A helical minibinder against a glycoside hydrolase family 108 protein

The target is a glycoside hydrolase family 108 protein from Paracoccaceae, possibly a single domain of it: MPDQDKFVTCFKEVIGEEGDYVNDPRDPGGETKFGIAKRYNPNVDIKALTLEQAREIYRTKYWDPAQCDLLPLAAASVYFDAVVNMGQDTAVRLMQTALGETSDGVIGPRTRGAMRRRGKDPELIVNFQAERGIYYAGRGHFEIYGRGWLRRVIRGAMEAARIEADGEVAA

The starting design is a minibinder of 71 residues: SYREQAKDVRREVFNQTFNTTKEERYKIANPEKFGKSVAELKKEAADKLKDIGDKGTDKLESVLNKLRADQ

The site is mostly helical and runs from target P122 to V169, so every residue numbered above 100 here belongs to the target. Binder helix 1 stretches from target I134 and A130, past M158 and A161, to the acidic D166 and E168. Helix 2 lies against M158, I154, L150 and R147 and reaches the loop residue R139. All structures and binding changes described here are computed predictions, not measurements.

Trial 1 combines R11->N and T57->W. Versus the starting design, this variant is predicted to bind far worse. Binder R11 forms a salt bridge with target E123 and lies against V126, while T57 sits by R147 and R151. Asparagine is too short and too neutral to do the arginine's job, and tryptophan may crowd a spot that fits threonine. No reliable complex emerges, so neither idea can be checked, and both mutations are dropped.

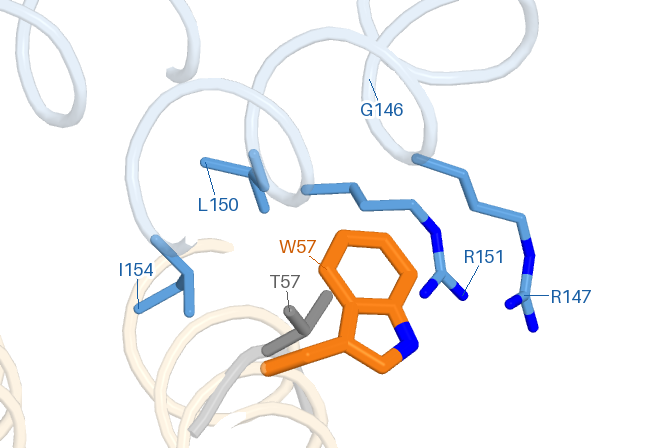
T57->W beside target R147, L150 and R151, with the old side chain gray, the new one orange and target residues blue. These views use one predicted model apiece and draw its polar contacts as dashes; the discussion ignores those that don't recur across predictions.

Trial 2 pairs F18->N with T57->S, and the predicted call is weaker binding. The binder's F18 ring covers target E164, A165 and E168. Asparagine keeps A165 and adds a hydrogen bond to the A161 backbone, but leaves both glutamates. Serine at 57, one methyl group smaller, touches R151 but no longer R147. The lost packing probably outweighs the new bond, and the starting design stays.

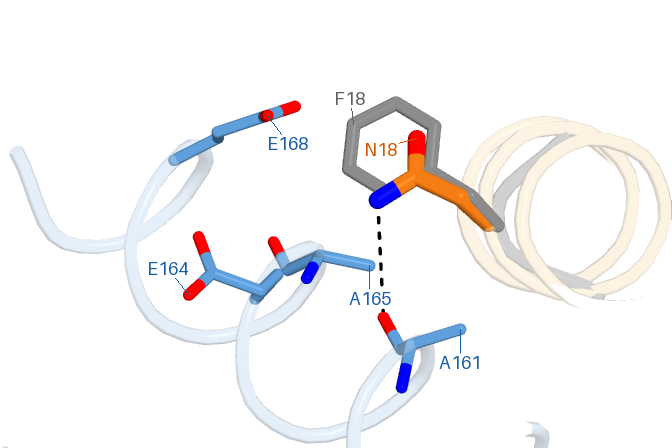
F18->N near target A161, E164, A165 and E168.

In trial 3, swapping in R11->E and E61->R is expected to leave a much weaker binder. Both mutations reverse a charge in a salt bridge, R11's with target E123 and E61's with R147. The binder adopts a different pose, in which E11 pairs with R151 and R61 with E168. Like charges at the original sites plausibly drive this move, and the variant is set aside.

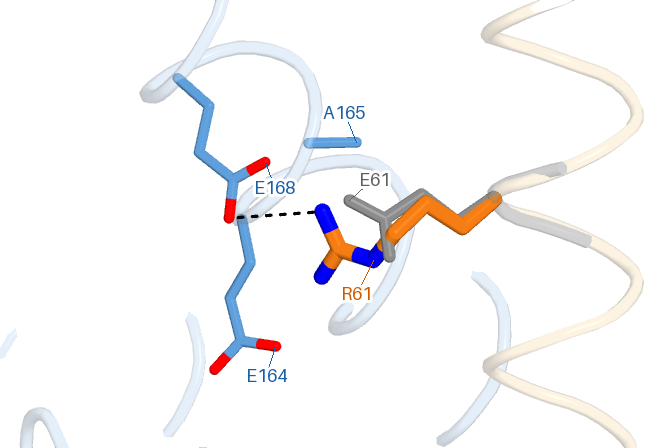
E61->R near target E164, A165 and E168, with the old binder laid onto the new pose.

Trial 4 assesses T21->W with L49->K, and predicted binding is stronger than that of the starting design. On helix 1, tryptophan keeps the threonine's contact with target R162 but gives up A165. On helix 2, lysine only grazes M158, which leucine rested against. Elsewhere, binder R25 gains contact with V169 and K7 loses its salt bridge to E123. These contacts do not readily explain the gain. Both mutations are carried forward in the new best design so far.

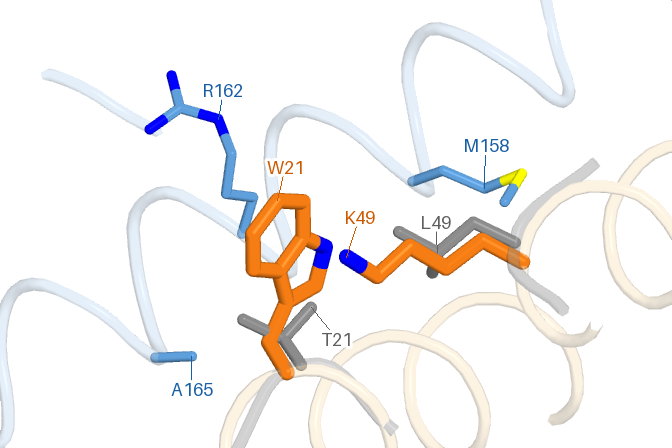
T21->W and L49->K beside target M158, R162 and A165.

When R25->K and I52->A are modeled in trial 5, the complex is strongly destabilized, with no dependable pose. Binder R25 pairs with target D166, hydrogen-bonds to the A165 backbone and touches V169. Lysine keeps the charge but lacks the broad guanidinium group that can serve several partners at once. Alanine at 52 would also withdraw isoleucine's hydrophobic cover from M158. Either could be responsible, and neither is kept.

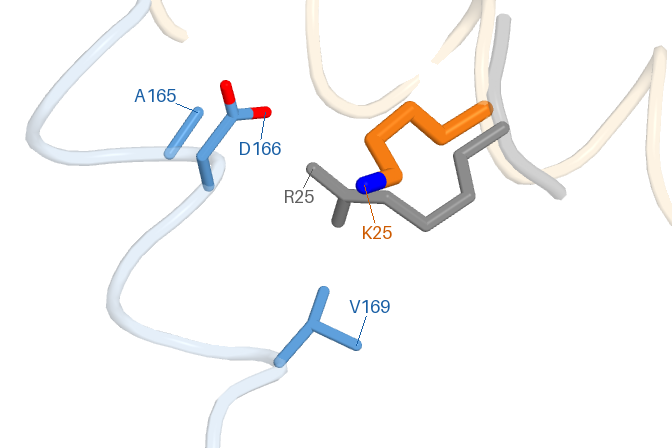
R25->K near target A165, D166 and V169, with the variant laid onto the earlier design's pose.

Trial 6 introduces N65->K and R68->K, which are predicted to bind worse than the best design so far. Binder R68 hydrogen-bonds to the backbone of target A137 and R139, lies against A137 and F142, and pairs with E143. Lysine retains only the bond to R139. Position 65 stays at the fringe with either side chain, so the thinned network at 68 is the likelier cause. The pair is discarded.

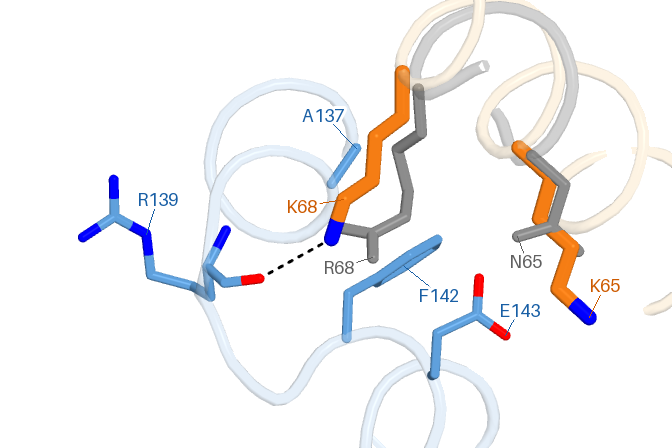
R68->K and N65->K near target A137, R139, F142 and E143.

For R3->V with T57->Y in trial 7, the computed call is much weaker binding. Valine keeps the arginine's contact with target I134 but cannot replace its salt bridge to E131. Tyrosine adds L150 to the contacts at 57, yet binder D58 loses its salt bridge to R147 and E61 stops packing against that residue. The ring may be disturbing its neighbors. The hydrogen bond from binder K7 to N127 also goes, and the variant is rejected.

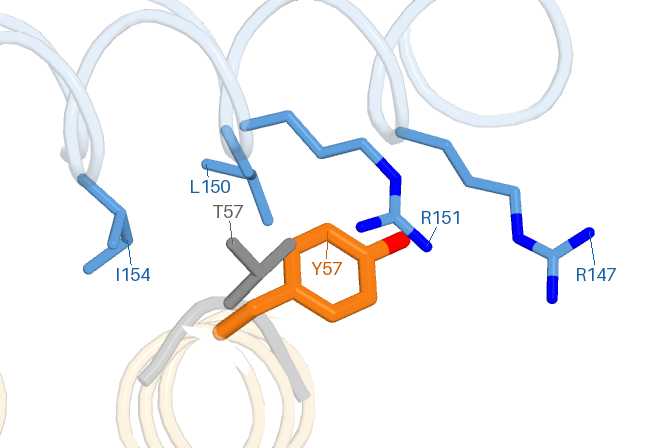
T57->Y among target R147, L150, R151 and I154.

Swapping in K7->A and N65->G in trial 8 is predicted to weaken binding sharply. Binder K7 hydrogen-bonds to target N127 and touches A130, whereas N65 only brushes F142. Neither replacement holds a lasting contact, and glycine tends to loosen a helix. The pose shifts, costing R10 its bond to the Q129 backbone and F18 its contact with E168. The best design so far stands.

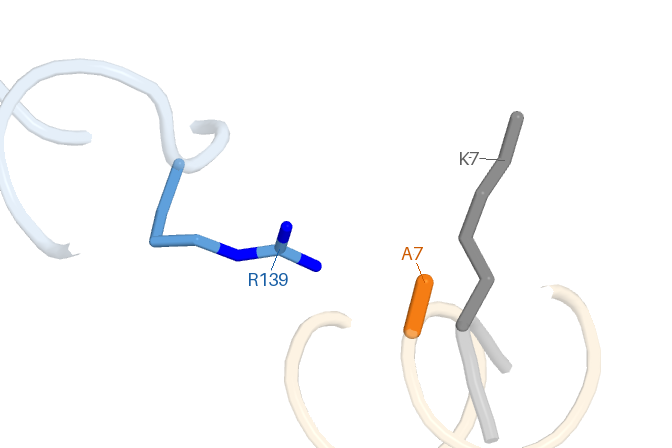
K7->A with target R139 drawn and the old binder laid onto the new pose.

Trial 9 examines R3->I with D58->I, whose predicted binding falls far below that of the best design so far. Each mutation puts a hydrophobic side chain where a salt bridge was, R3's to target E131 and D58's to R147. Leaving both target charges without these partners may be why no convincing complex forms. Neither mutation is retained.

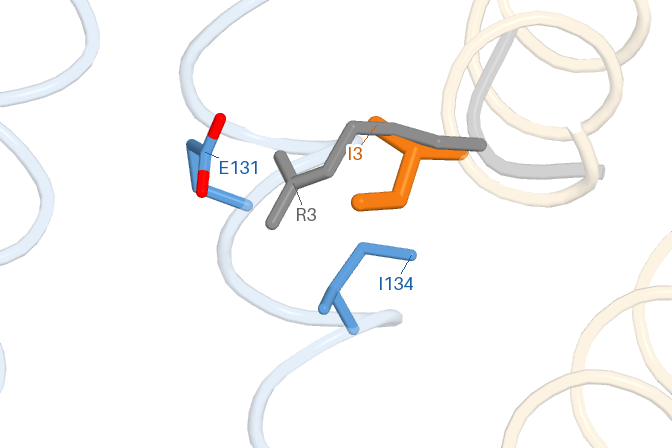
R3->I near target E131 and I134, with the variant laid onto the earlier design's pose.

When trial 10 models F18->L and R25->L, the complex is greatly destabilized and has no trustworthy pose. Leucine at 18 offers less surface than the ring that spans target E164, A165 and E168. At 25 it can neither pair with D166 nor donate a side-chain hydrogen bond to the A165 backbone. Together they probably loosen this end of helix 1, and both are dropped.

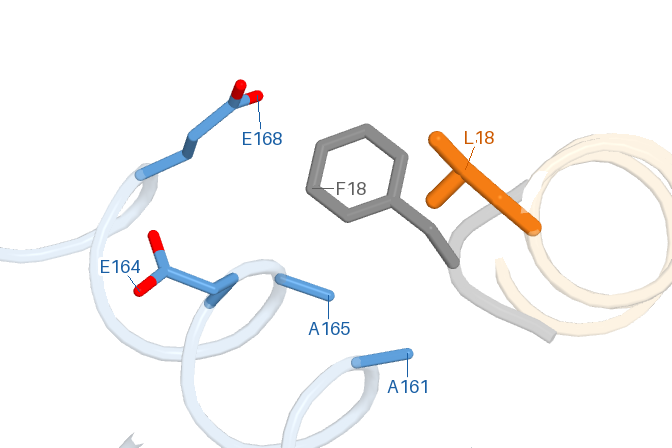
F18->L near target A161, E164, A165 and E168, with the variant laid onto the earlier design's pose.

Trial 11 makes E61->Q and L67->D. Versus the best design so far, the result is expected to bind far worse. Glutamine has the shape of E61 but lacks its charge for target R147. Binder L67 scarcely reaches I134, but aspartate would put a charge near that hydrophobic residue and is a poorer helix former. With no settled pose, the two effects cannot be separated, and the variant is abandoned.

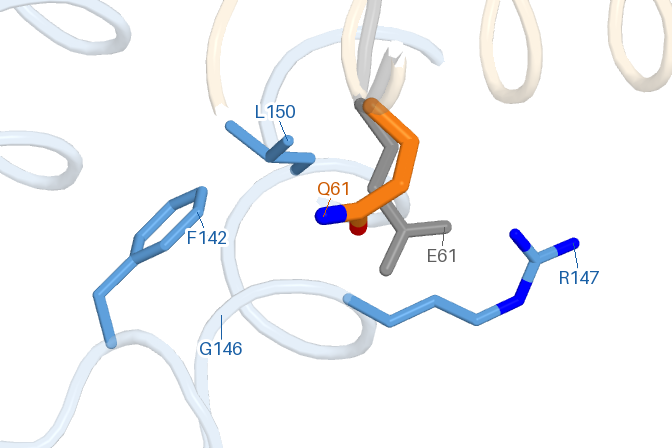
E61->Q near target F142, R147 and L150, with the variant laid onto the earlier design's pose.

Trial 12 tries V13->I with E61->W, and the predicted call is a loss of affinity. Isoleucine meets the same target I154 and M158 as valine. Tryptophan spreads over F142, E143, G146, R147 and L150 but forfeits the salt bridge to R147. Binder R68 also loses its pairing with E143, and T57 its contact with R147. Wider coverage apparently does not repay the lost charge pairs, so neither mutation stays.

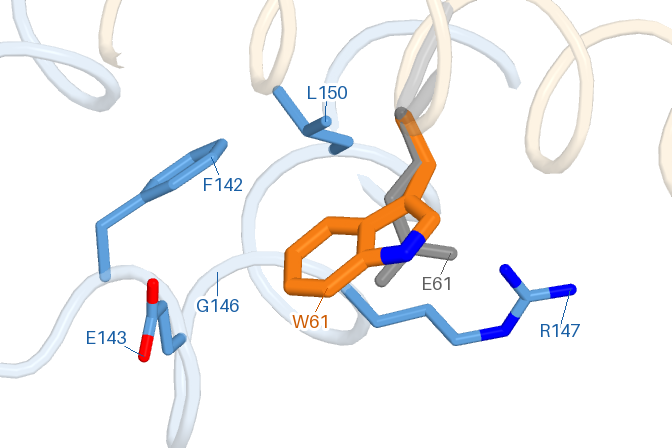
E61->W against target F142, E143, G146, R147 and L150.

Swapping in R11->I and W21->Q in trial 13 gives a weaker binder in the prediction. Isoleucine still touches target V126 but loses the salt bridge to E123, which binder K7 takes up. Glutamine keeps R162, adds A165 and hydrogen-bonds to D166. Farther off, R68 parts from E143. The lost salt bridges may account for the decline, though the contacts give a mixed picture. The pair is set aside.

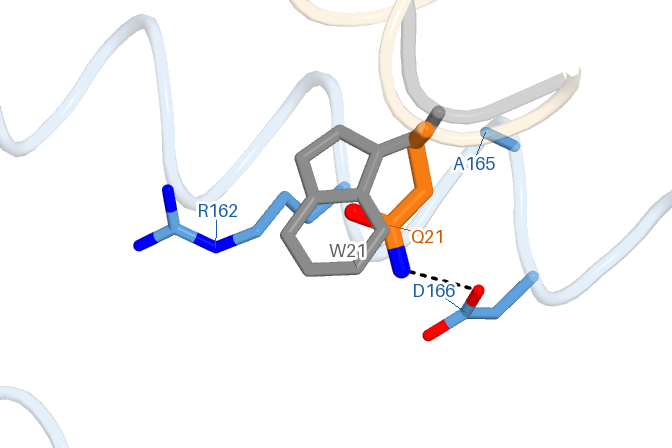
W21->Q beside target R162, A165 and D166.

Trial 14 assesses L64->K with L67->K, and computed binding is far weaker than that of the best design so far. Binder L64 nestles against target G133, A137 and L150, with L67 at the margin near I134. This nonpolar patch offers little to compensate a lysine for shedding its water, which could explain why no credible pose is found. Both leucines remain.

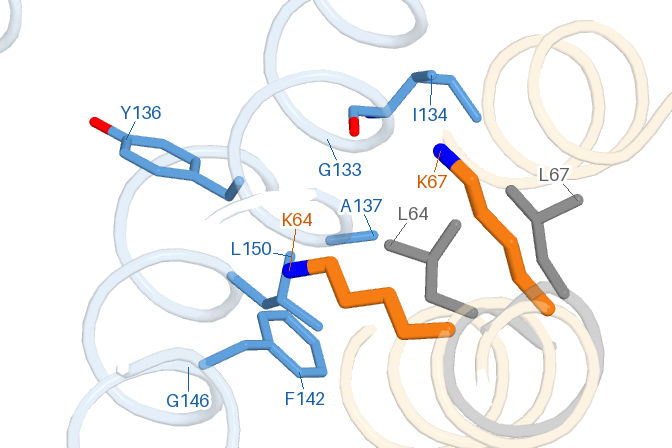
L64->K and L67->K near target G133, I134, A137 and L150, with the variant laid onto the earlier design's pose.

When D58->E and L64->V are modeled in trial 15, the complex is destabilized. Glutamate has the same charge as aspartate, yet with its extra carbon it does not hold the salt bridge to target R147. Binder T57 loses touch with R147 too. Valine at 64 keeps A137 and L150 and trades G133 for F142. Either change could contribute, and neither is carried forward.

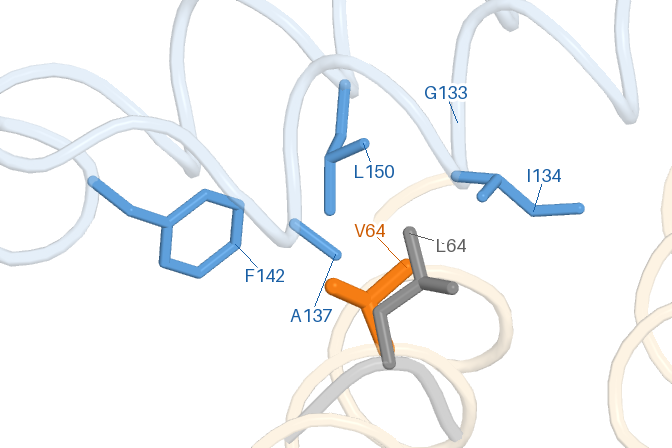
L64->V among target G133, A137, F142 and L150.

Trial 16 combines R10->I with W21->T. Versus the best design so far, this variant is predicted to bind far better. Isoleucine gives up the arginine's hydrogen bond to the target Q129 backbone, keeps Q129 and A130, and adds V126, a largely nonpolar setting that plausibly suits it. Threonine returns to 21 and regains A165. Binder K7 loses its bond to N127 but reaches V126, K49 settles against M158, and L64 gains I134. Credit cannot be divided between the mutations, and both enter the new best design so far.

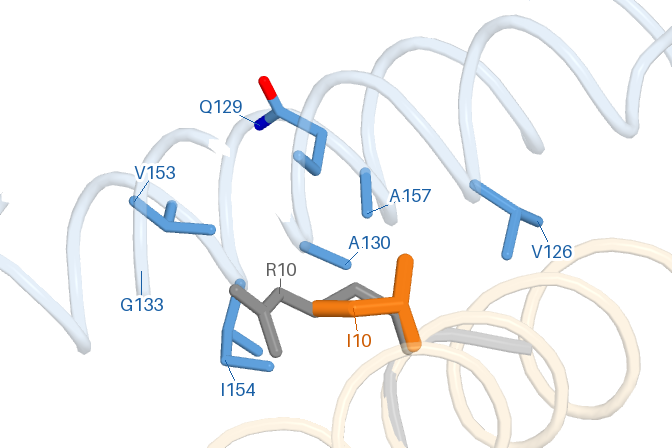
R10->I beside target V126, Q129 and A130.

For R3->H with L64->V in trial 17, the predicted call is no real difference. Histidine keeps target I134 and replaces the salt bridge to E131 with a hydrogen bond. Valine holds A137 and L150 and exchanges G133 and I134 for F142. Each seems to preserve the essential chemistry, which hints that D58->E was the costlier change in trial 15, although the background differs. Neither is adopted.

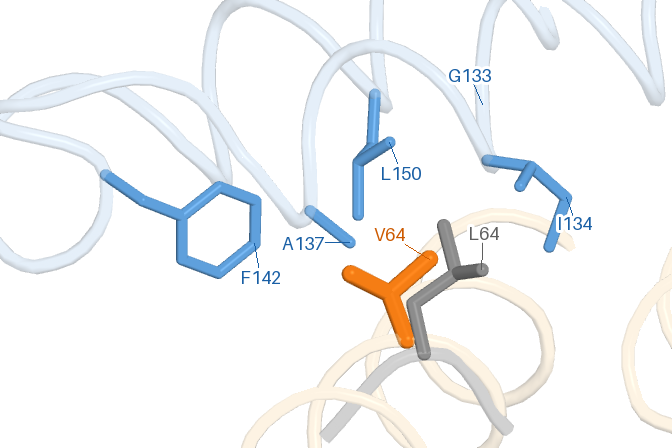
L64->V among target G133, I134, A137, F142 and L150.

The best design overall comes from trial 16. It differs from the start only by R10->I and L49->K, has a confidently modeled interface, and is predicted to bind far better.

Its sequence is: SYREQAKDVIREVFNQTFNTTKEERYKIANPEKFGKSVAELKKEAADKKKDIGDKGTDKLESVLNKLRADQ

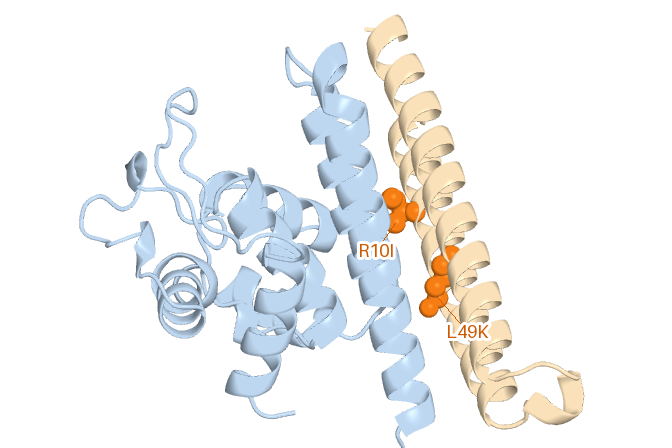
The final complex, with the target pale blue, the binder pale orange and the side chains that differ from the start as orange spheres.

The predictions favor a hydrophobic center bordered by well-matched charges, though paired mutations make each single-position lesson an inference. On helix 1, the favored design places isoleucine at 10 against target V126 and A130, and phenylalanine at 18 over E164, A165 and E168. Binder V13, F14, T17 and I52 cover the surface around M158 and A161, although F14 and T17 are never varied. On helix 2, L60 and leucine or perhaps valine at 64 meet L150. Threonine suits 21 and 57, and lysine is accommodated at 49.

Around that center, the predictions favor arginine at 11, 25 and 68 for target E123, D166 and E143, along with D58 and E61 for R147. They also favor a hydrogen-bond donor at 3 for E131 and a long side chain at 7. They argue against reversing or removing these charge pairs, putting bulky rings at 57 or 61, and placing charges at 64 and 67. Even swaps that keep the charge deserve caution, since reach and hydrogen-bond geometry appear to matter as well.